Recognition of a bacterial ATP-cone protein by an antibody Fv

The target was a bacterial ATP-cone domain-containing protein, possibly a single domain of it.

Target sequence: MQAKLVNKVVIKRNGHVVDWDSFRIQTAVFKAAINGKYKDKPLHANMIANNVTKVVEKVIAELSFEKIEIETIQNQVIKQLNDFDKDVARDFLAYKTKQNIEQRH

Its site combined helices and loops, with hydrophobic side chains lying among polar and charged ones. The binder was an antibody Fv, with its heavy chain (HC) and light chain (LC) each numbered sequentially. Residues without a chain label belong to the target. All structures and outcomes here were predicted by a model and, though plausible, remain unverified.

Starting design: VH: QITLKESGPTLVKPTQTLTLTCSFSGFSLSAADLAVGWIRQPPGKALEWLALIFSNDETAHTTSLKTRLTISKDTSKNQVVLTMTNMDPVDTATYYCARGRLDVEEFGIFFDIWGQGTTVTVSS VL: ELVLTQPPSVSAAPGQKVTISCSGSSSKFRRLQVSWYQQLPGTAPKLLIYDSNKRASGIPDRFSGSKSGTSATLGITGLQTGDEADYYCGTFELFRFVIVFGGGTELTVL

Modelled complex:
Amino acid sequence: MQAKLVNKVVIKRNGHVVDWDSFRIQTAVFKAAINGKYKDKPLHANMIANNVTKVVEKVIAELSFEKIEIETIQNQVIKQLNDFDKDVARDFLAYKTKQNIEQRH
Amino acid sequence: QITLKESGPTLVKPTQTLTLTCSFSGFSLSAADLAVGWIRQPPGKALEWLALIFSNDETAHTTSLKTRLTISKDTSKNQVVLTMTNMDPVDTATYYCARGRLDVEEFGIFFDIWGQGTTVTVSS
Amino acid sequence: ELVLTQPPSVSAAPGQKVTISCSGSSSKFRRLQVSWYQQLPGTAPKLLIYDSNKRASGIPDRFSGSKSGTSATLGITGLQTGDEADYYCGTFELFRFVIVFGGGTELTVL
Repeated sequence: MQAKLVNKVVIKRNGHVVDWDSFRIQTAVFKAAINGKYKDKPLHANMIANNVTKVVEKVIAELSFEKIEIETIQNQVIKQLNDFDKDVARDFLAYKTKQNIEQRH
Repeated sequence: QITLKESGPTLVKPTQTLTLTCSFSGFSLSAADLAVGWIRQPPGKALEWLALIFSNDETAHTTSLKTRLTISKDTSKNQVVLTMTNMDPVDTATYYCARGRLDVEEFGIFFDIWGQGTTVTVSS
Repeated sequence: ELVLTQPPSVSAAPGQKVTISCSGSSSKFRRLQVSWYQQLPGTAPKLLIYDSNKRASGIPDRFSGSKSGTSATLGITGLQTGDEADYYCGTFELFRFVIVFGGGTELTVL
């Protein structure tokens, strides 16, 4: 699984290209869960983050494209979160929206 | 003053179950980012993390000993209890309890206050 | 499984600087925070550094931490004989939700 992702790169909104790093997905989902519905349940927040990350890794690894836009990754995370826990998906969207607003200023 | 103190038997026989109690004062295990953990140290060897428990009763255990370890708490007594089954001479160590903190912004867990430790010998 | 490797021993004279390294066996360590603990002879460990570079309460600024890539470093300047101790690095492996300690480093002040 990890070997198939080693050749993938991520294109950020600013055009910069970075290597694939599953920890960024894992930490973003964990933070959304722990700052929302699971704010007093770090182990459960971690379980959600791990499960969503593994499914997203599988989906991205099966793509033929080497260059993956960050928005594709984010949309896949939201899709998998909706299938797993709709409350965390809502909180992830809210967190993502807050970050985009703060980054514009 | 924040303190933690370990108590329990100092000598157990092989196959017996060890029960250790961590009694703490100067804080309560009530904030979501606080935990109490257990760490052991065999004579002359490195620290080995065993388990921790958060204020909400969620627990984590070292993978190699997961089936032998149980950790629980009694919030009203400010106590955390570690149970370790099927003791063996290789489990001879000093056992520490410590207060753990989870930093959700940096994704770290660290132990900021430690008890003095209690030495447990496993021998026939 | 992630393994943290430290040199078994280091030494330096009083007043000098010493560094102690902590290397992770996996590239995953690049994203993880490190804590450092001092264990004086016959005593319990004491937290020195958390989140790789933040000093714990009451720790003098001659103790410092840094992390780059797969290696973390504890620095001690103005070395004192009271600094003779074992030093441990530790980390929290997020996805497995486990804590790992390094093998420890014995510091001798000559």

At the start, HC Phe54, HC Glu58 and LC Phe97 gathered around the target's Lys41 to His44 segment, with HC Asn56 beside Asp40. The third HC binding loop, CDR-H3, lay along the helix bearing Thr27, Phe30, Lys31 and Ile34. The LC loops also reached Asp21, Phe23, Gln26, Asn46 and Asn50. Each variant was made from the running best, initially this design, and ranked against it.

1. Aspartate in place of HC Glu58, in CDR-H2, was predicted to impair binding. The glutamate had rested against Lys41 and Leu43 and hydrogen-bonded to the backbone of Leu43 and His44, whereas the variant had no reliable placement. Aspartate keeps the charge but is a methylene shorter, so reach probably mattered.

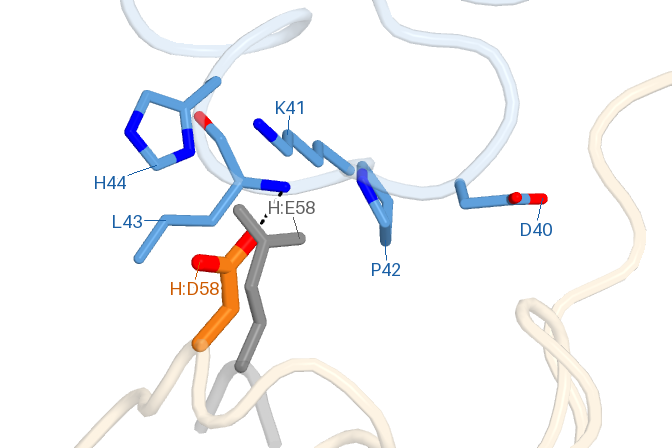
Aspartate (orange) in place of HC Glu58 (gray), with target residues Asp40 to His44 in blue. Each close-up shows one of several predicted models, with close polar atoms joined by dashes; the text goes by what most predictions agree on, which may be fewer bonds.

2. With tryptophan in place of HC Glu58 and valine in place of HC Thr59, the design underperformed in silico. Its position on the target was uncertain. Threonine had only grazed Leu43, so losing the glutamate's hydrogen bonds to the target backbone seemed the likelier cause, although the replacements were not tested separately.

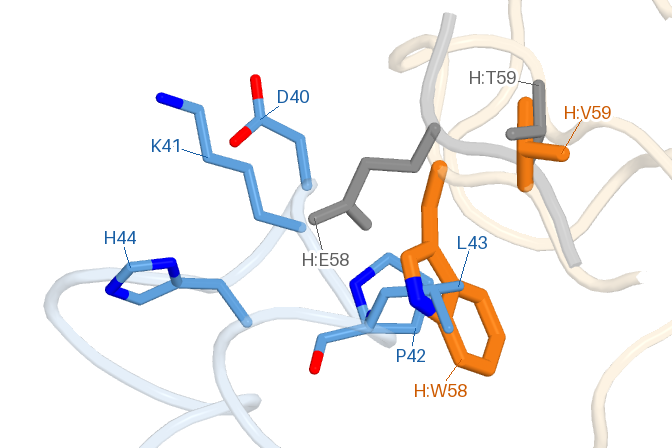
Tryptophan in place of HC Glu58 and valine in place of HC Thr59, overlaid on the earlier pose beside Asp40 to His44.

3. Isoleucine in place of HC Phe54, in CDR-H2, made the Fv less likely to bind, by the model. The ring had lain against Pro42 and Leu43, and no dependable pose emerged without it. Aromatic faces pack well against proline, and a smaller, branched side chain may have covered this patch poorly.

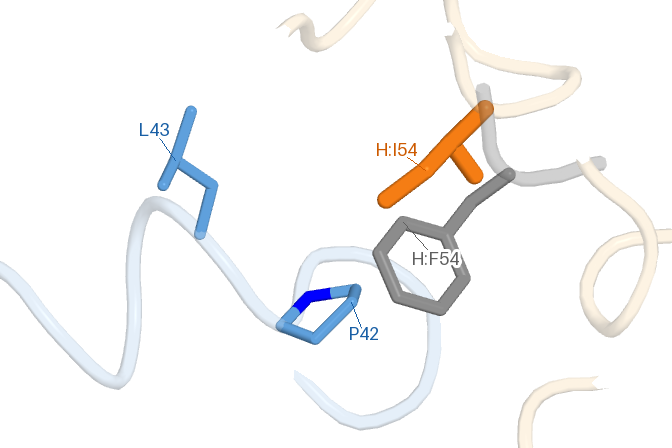
Isoleucine in place of HC Phe54, beside Pro42 and Leu43.

4. Histidine in place of HC Phe54, together with lysine in place of HC Val104 in CDR-H3, was predicted to impair binding. The phenylalanine had covered Pro42 and Leu43, and the valine had touched Ile34. The variant could not be placed with confidence. Both replacements brought polarity to hydrophobic contacts, and either could have been responsible.

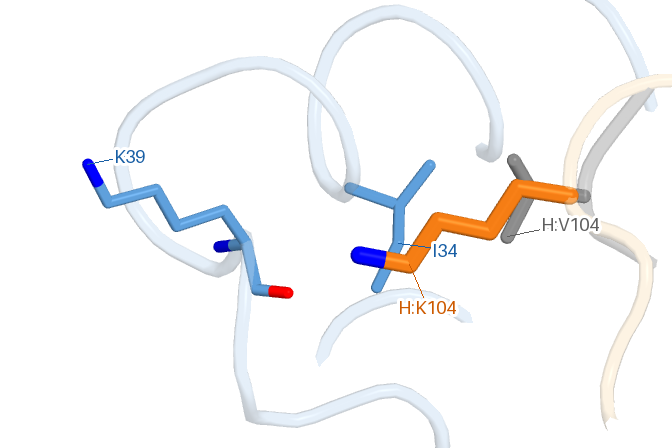
Lysine in place of HC Val104, overlaid on the earlier pose near Ile34 and Lys39.

5. Leucine in place of HC Phe54 underperformed in silico. The model settled on no clear arrangement, leaving the new contacts unknown. As with isoleucine, hydrophobicity alone seemed a poor substitute for the ring against Pro42 and Leu43. The starting design remained the running best.

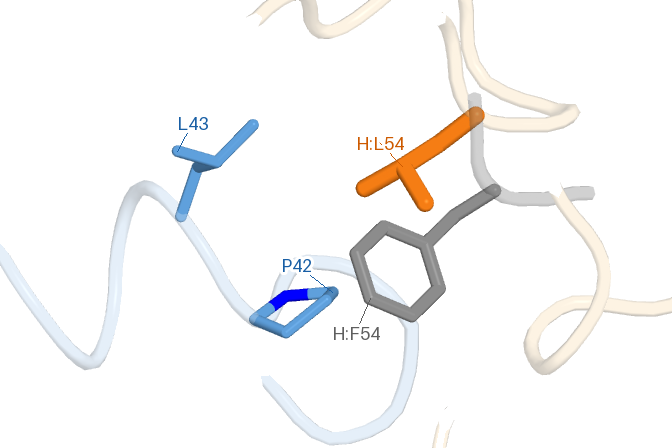
Leucine in place of HC Phe54, with Pro42 and Leu43.

6. Isoleucine in place of HC Phe107, in CDR-H3, was predicted to improve binding and was carried forward. It kept the contacts with Thr27 and Phe30 and added Lys31, suggesting that a compact side chain fitted this helix more closely. Elsewhere, LC Leu32 gained packing against Phe23, as did LC Leu94 against Asn46, while HC Glu105 exchanged its salt bridge to Lys31 for a backbone hydrogen bond. HC Asn56 lost its packing against Asp40, and LC Phe95 its backbone hydrogen bond to Asn46.

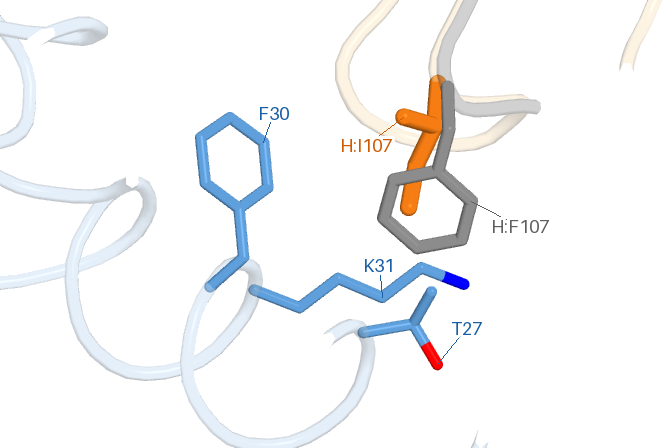
Isoleucine in place of HC Phe107, beside Thr27, Phe30 and Lys31.

7. Leucine in place of LC Phe95 and isoleucine in place of LC Phe97, both in CDR-L3, left the design far less likely to bind, by the model. The first phenylalanine had touched Gln26 and bonded through its backbone to Asn50, while the second had covered Pro42, Leu43 and Asn46. No trustworthy pose remained. Lost packing surface was a plausible cause, but this trial could not apportion it.

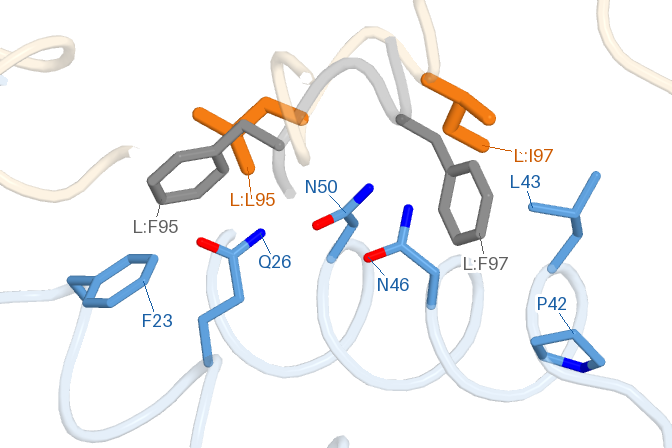
Leucine in place of LC Phe95 and isoleucine in place of LC Phe97, with Gln26, Pro42, Leu43, Asn46 and Asn50.

8. A variant with leucine in place of HC Glu58 and lysine in place of HC Val104 underperformed severely in silico. Its docking was uncertain. Leucine's side chain could not supply the hydrogen bonds to the Leu43 and His44 backbone, and lysine introduced a charge where valine had met Ile34. Either or both may have contributed.

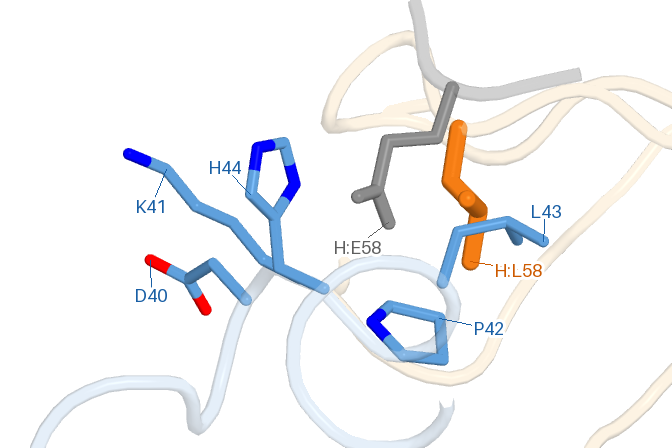
Leucine in place of HC Glu58, overlaid on the earlier pose beside Asp40 to His44.

9. Phenylalanine in place of LC Leu32, in CDR-L1, left predicted binding essentially unchanged. Both side chains lay against Phe23, which LC Phe95 also contacted in the variant. The extra aromatic packing apparently added little, and the running best kept its leucine.

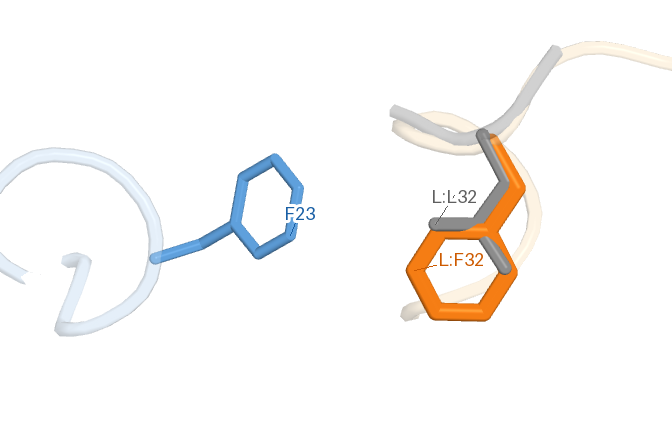
Phenylalanine in place of LC Leu32, next to Phe23.

10. Valine in place of LC Phe97 was predicted to impair binding. The ring had spanned Pro42, Leu43 and Asn46, and the variant lacked a reliable pose. Valine was probably too small to cover that surface, which suggested that losing this ring had also contributed in trial 7.

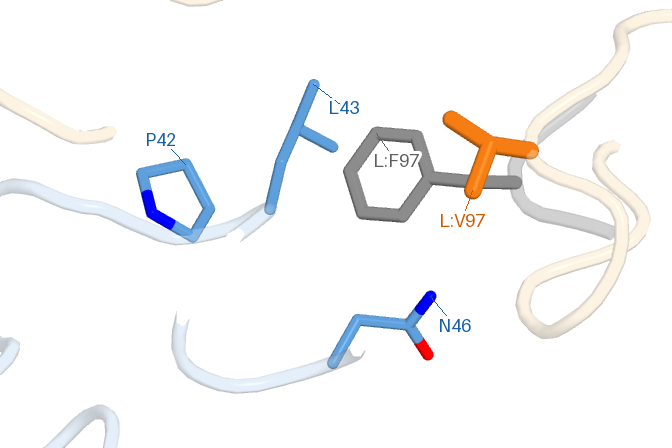
Valine in place of LC Phe97, with Pro42, Leu43 and Asn46.

11. Leucine in place of HC Phe54, now in the design carrying HC Ile107, underperformed the running best in silico. This time the contacts could be read: leucine still touched Pro42 but no longer reached Leu43. That supported the inference that phenylalanine's breadth let it cover both.

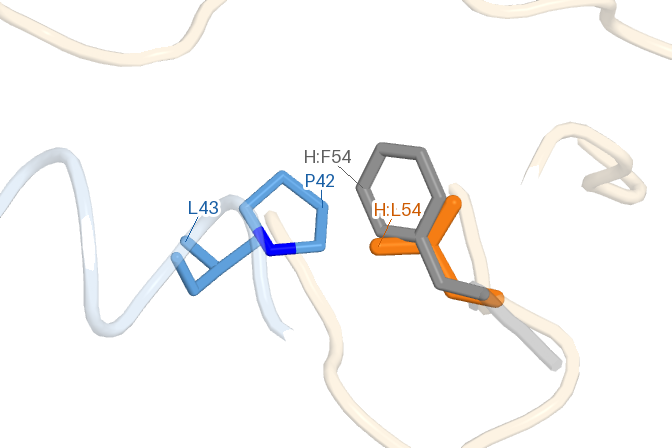
Leucine in place of HC Phe54, shown against Pro42 and Leu43.

12. Glutamine in place of LC Leu94, in CDR-L3, was predicted to impair binding greatly. Leucine had nestled among Phe23, Gln26, Thr27, Phe30 and Asn46, with a backbone hydrogen bond to Asn46. The model found no convincing placement for the variant. Burying an amide beside those aromatic rings would probably have cost hydration without adequate compensation.

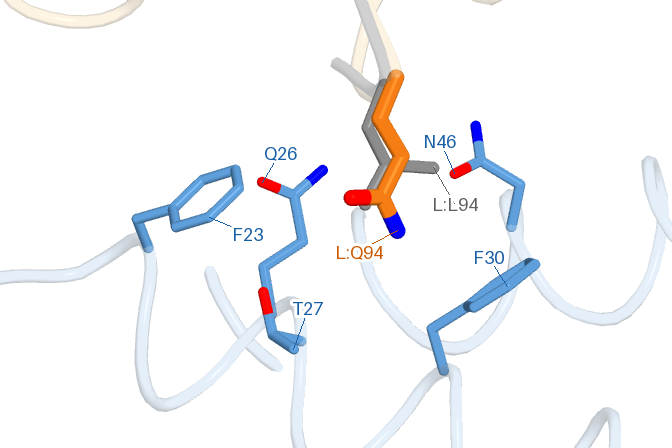
Glutamine in place of LC Leu94, among Phe23, Gln26, Thr27, Phe30 and Asn46.

13. With histidine in place of LC Arg31, in CDR-L1, and lysine in place of LC Phe95, the design outperformed the running best in silico, and both replacements were kept. Arginine had formed a salt bridge with Asp21 but lay near the like-charged Arg24. Histidine hydrogen-bonded to Asp21 and retained the Phe23 contact, perhaps with less repulsion. Lysine preserved the packing against Gln26 and the backbone hydrogen bond to Asn50, and restored the one to Asn46. Neither replacement could be credited alone.

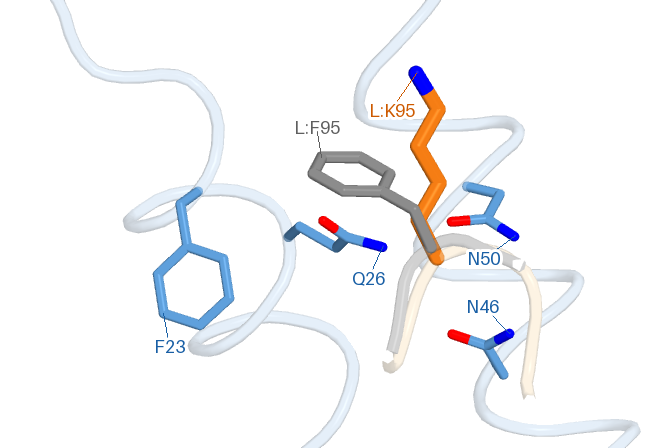
Lysine in place of LC Phe95, with Phe23, Gln26, Asn46 and Asn50.

14. Phenylalanine in place of HC Thr59, in CDR-H2, made the Fv more likely to bind, by the model, and joined the running best. Old and new side chains alike merely brushed Leu43, and LC Lys95 lost its backbone hydrogen bond to Asn46. The contacts did not explain the gain.

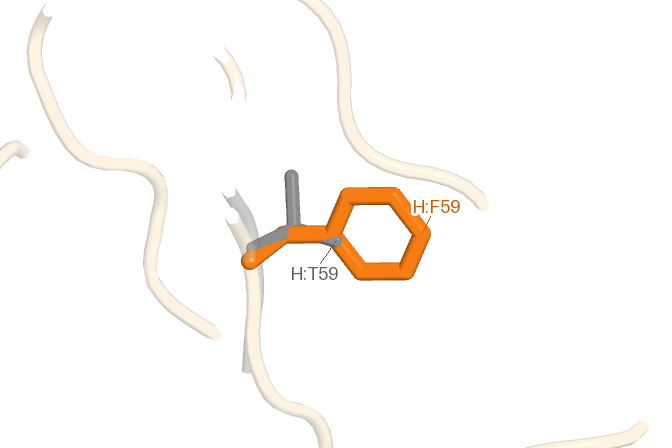
Phenylalanine in place of HC Thr59, with no target residue near enough to be drawn.

15. Alanine in place of HC Asn56, in CDR-H2, was predicted to improve binding and was retained. A hydrogen bond to the Asp40 backbone gave way to packing against that residue, and LC Lys95 regained its backbone bond to Asn46. A methyl group may have sat more comfortably against the target loop than an amide that had to shed water.

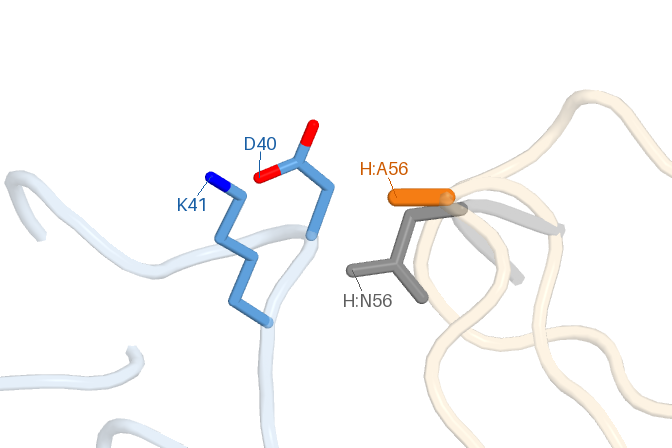
Alanine in place of HC Asn56, beside Asp40 and Lys41.

16. Leucine in place of HC Val104 underperformed in silico, so valine stayed. Both touched Ile34, but the variant lost a salt bridge between LC Arg30 and Asp21. The longer side chain may have shifted the Fv enough to disturb another part of the interface.

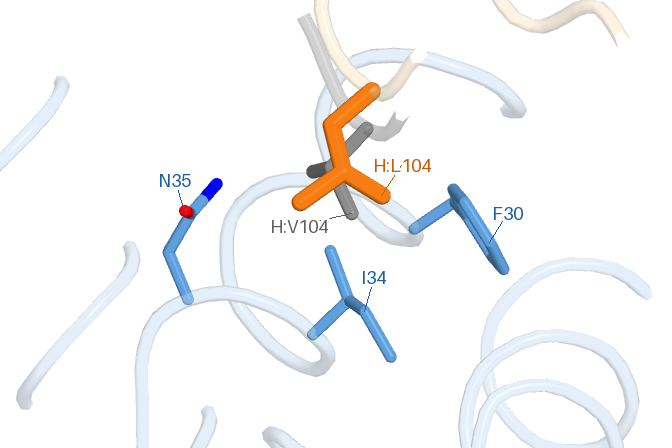
Leucine in place of HC Val104, with Phe30, Ile34 and Asn35.

The best design overall came from trial 15 and was, by the model, far more likely to bind than the start, with a confidently predicted interface. It carried HC Ala56, HC Phe59, HC Ile107, LC His31 and LC Lys95.

Final design: VH: QITLKESGPTLVKPTQTLTLTCSFSGFSLSAADLAVGWIRQPPGKALEWLALIFSADEFAHTTSLKTRLTISKDTSKNQVVLTMTNMDPVDTATYYCARGRLDVEEIGIFFDIWGQGTTVTVSS VL: ELVLTQPPSVSAAPGQKVTISCSGSSSKFRHLQVSWYQQLPGTAPKLLIYDSNKRASGIPDRFSGSKSGTSATLGITGLQTGDEADYYCGTFELKRFVIVFGGGTELTVL

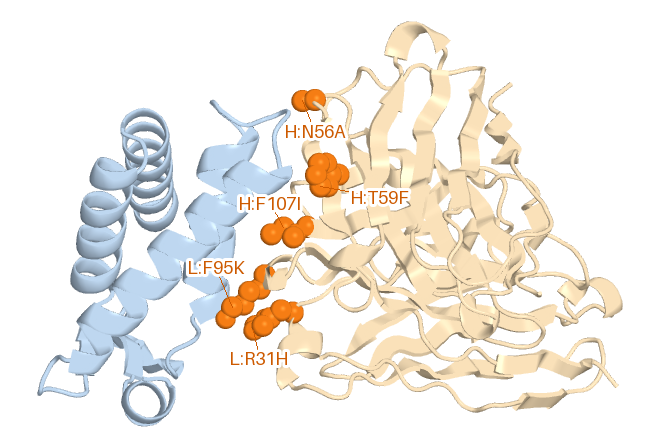
The final complex, with the target in pale blue, the binder in pale orange and side chains differing from the start as orange spheres.

Against this target, the predictions favored broad aromatic rings at HC 54 and LC 97 over Pro42 and Leu43, and glutamate at HC 58 to reach the backbone of Leu43 and His44. Along the helix bearing Phe30, they favored aliphatic side chains of suitable size: leucine at LC 94, isoleucine at HC 107 and valine at HC 104. Around this core they preferred a small alanine at HC 56 and, as a pair, histidine at LC 31 facing Asp21 and lysine at LC 95, whose backbone bonded to Asn46 and Asn50. Phenylalanine at HC 59 was favored for no evident reason. The changes to avoid, by the model, were shrinking the rings over Pro42 and Leu43, shortening the glutamate, making LC 94 polar and lengthening the side chain at HC 104.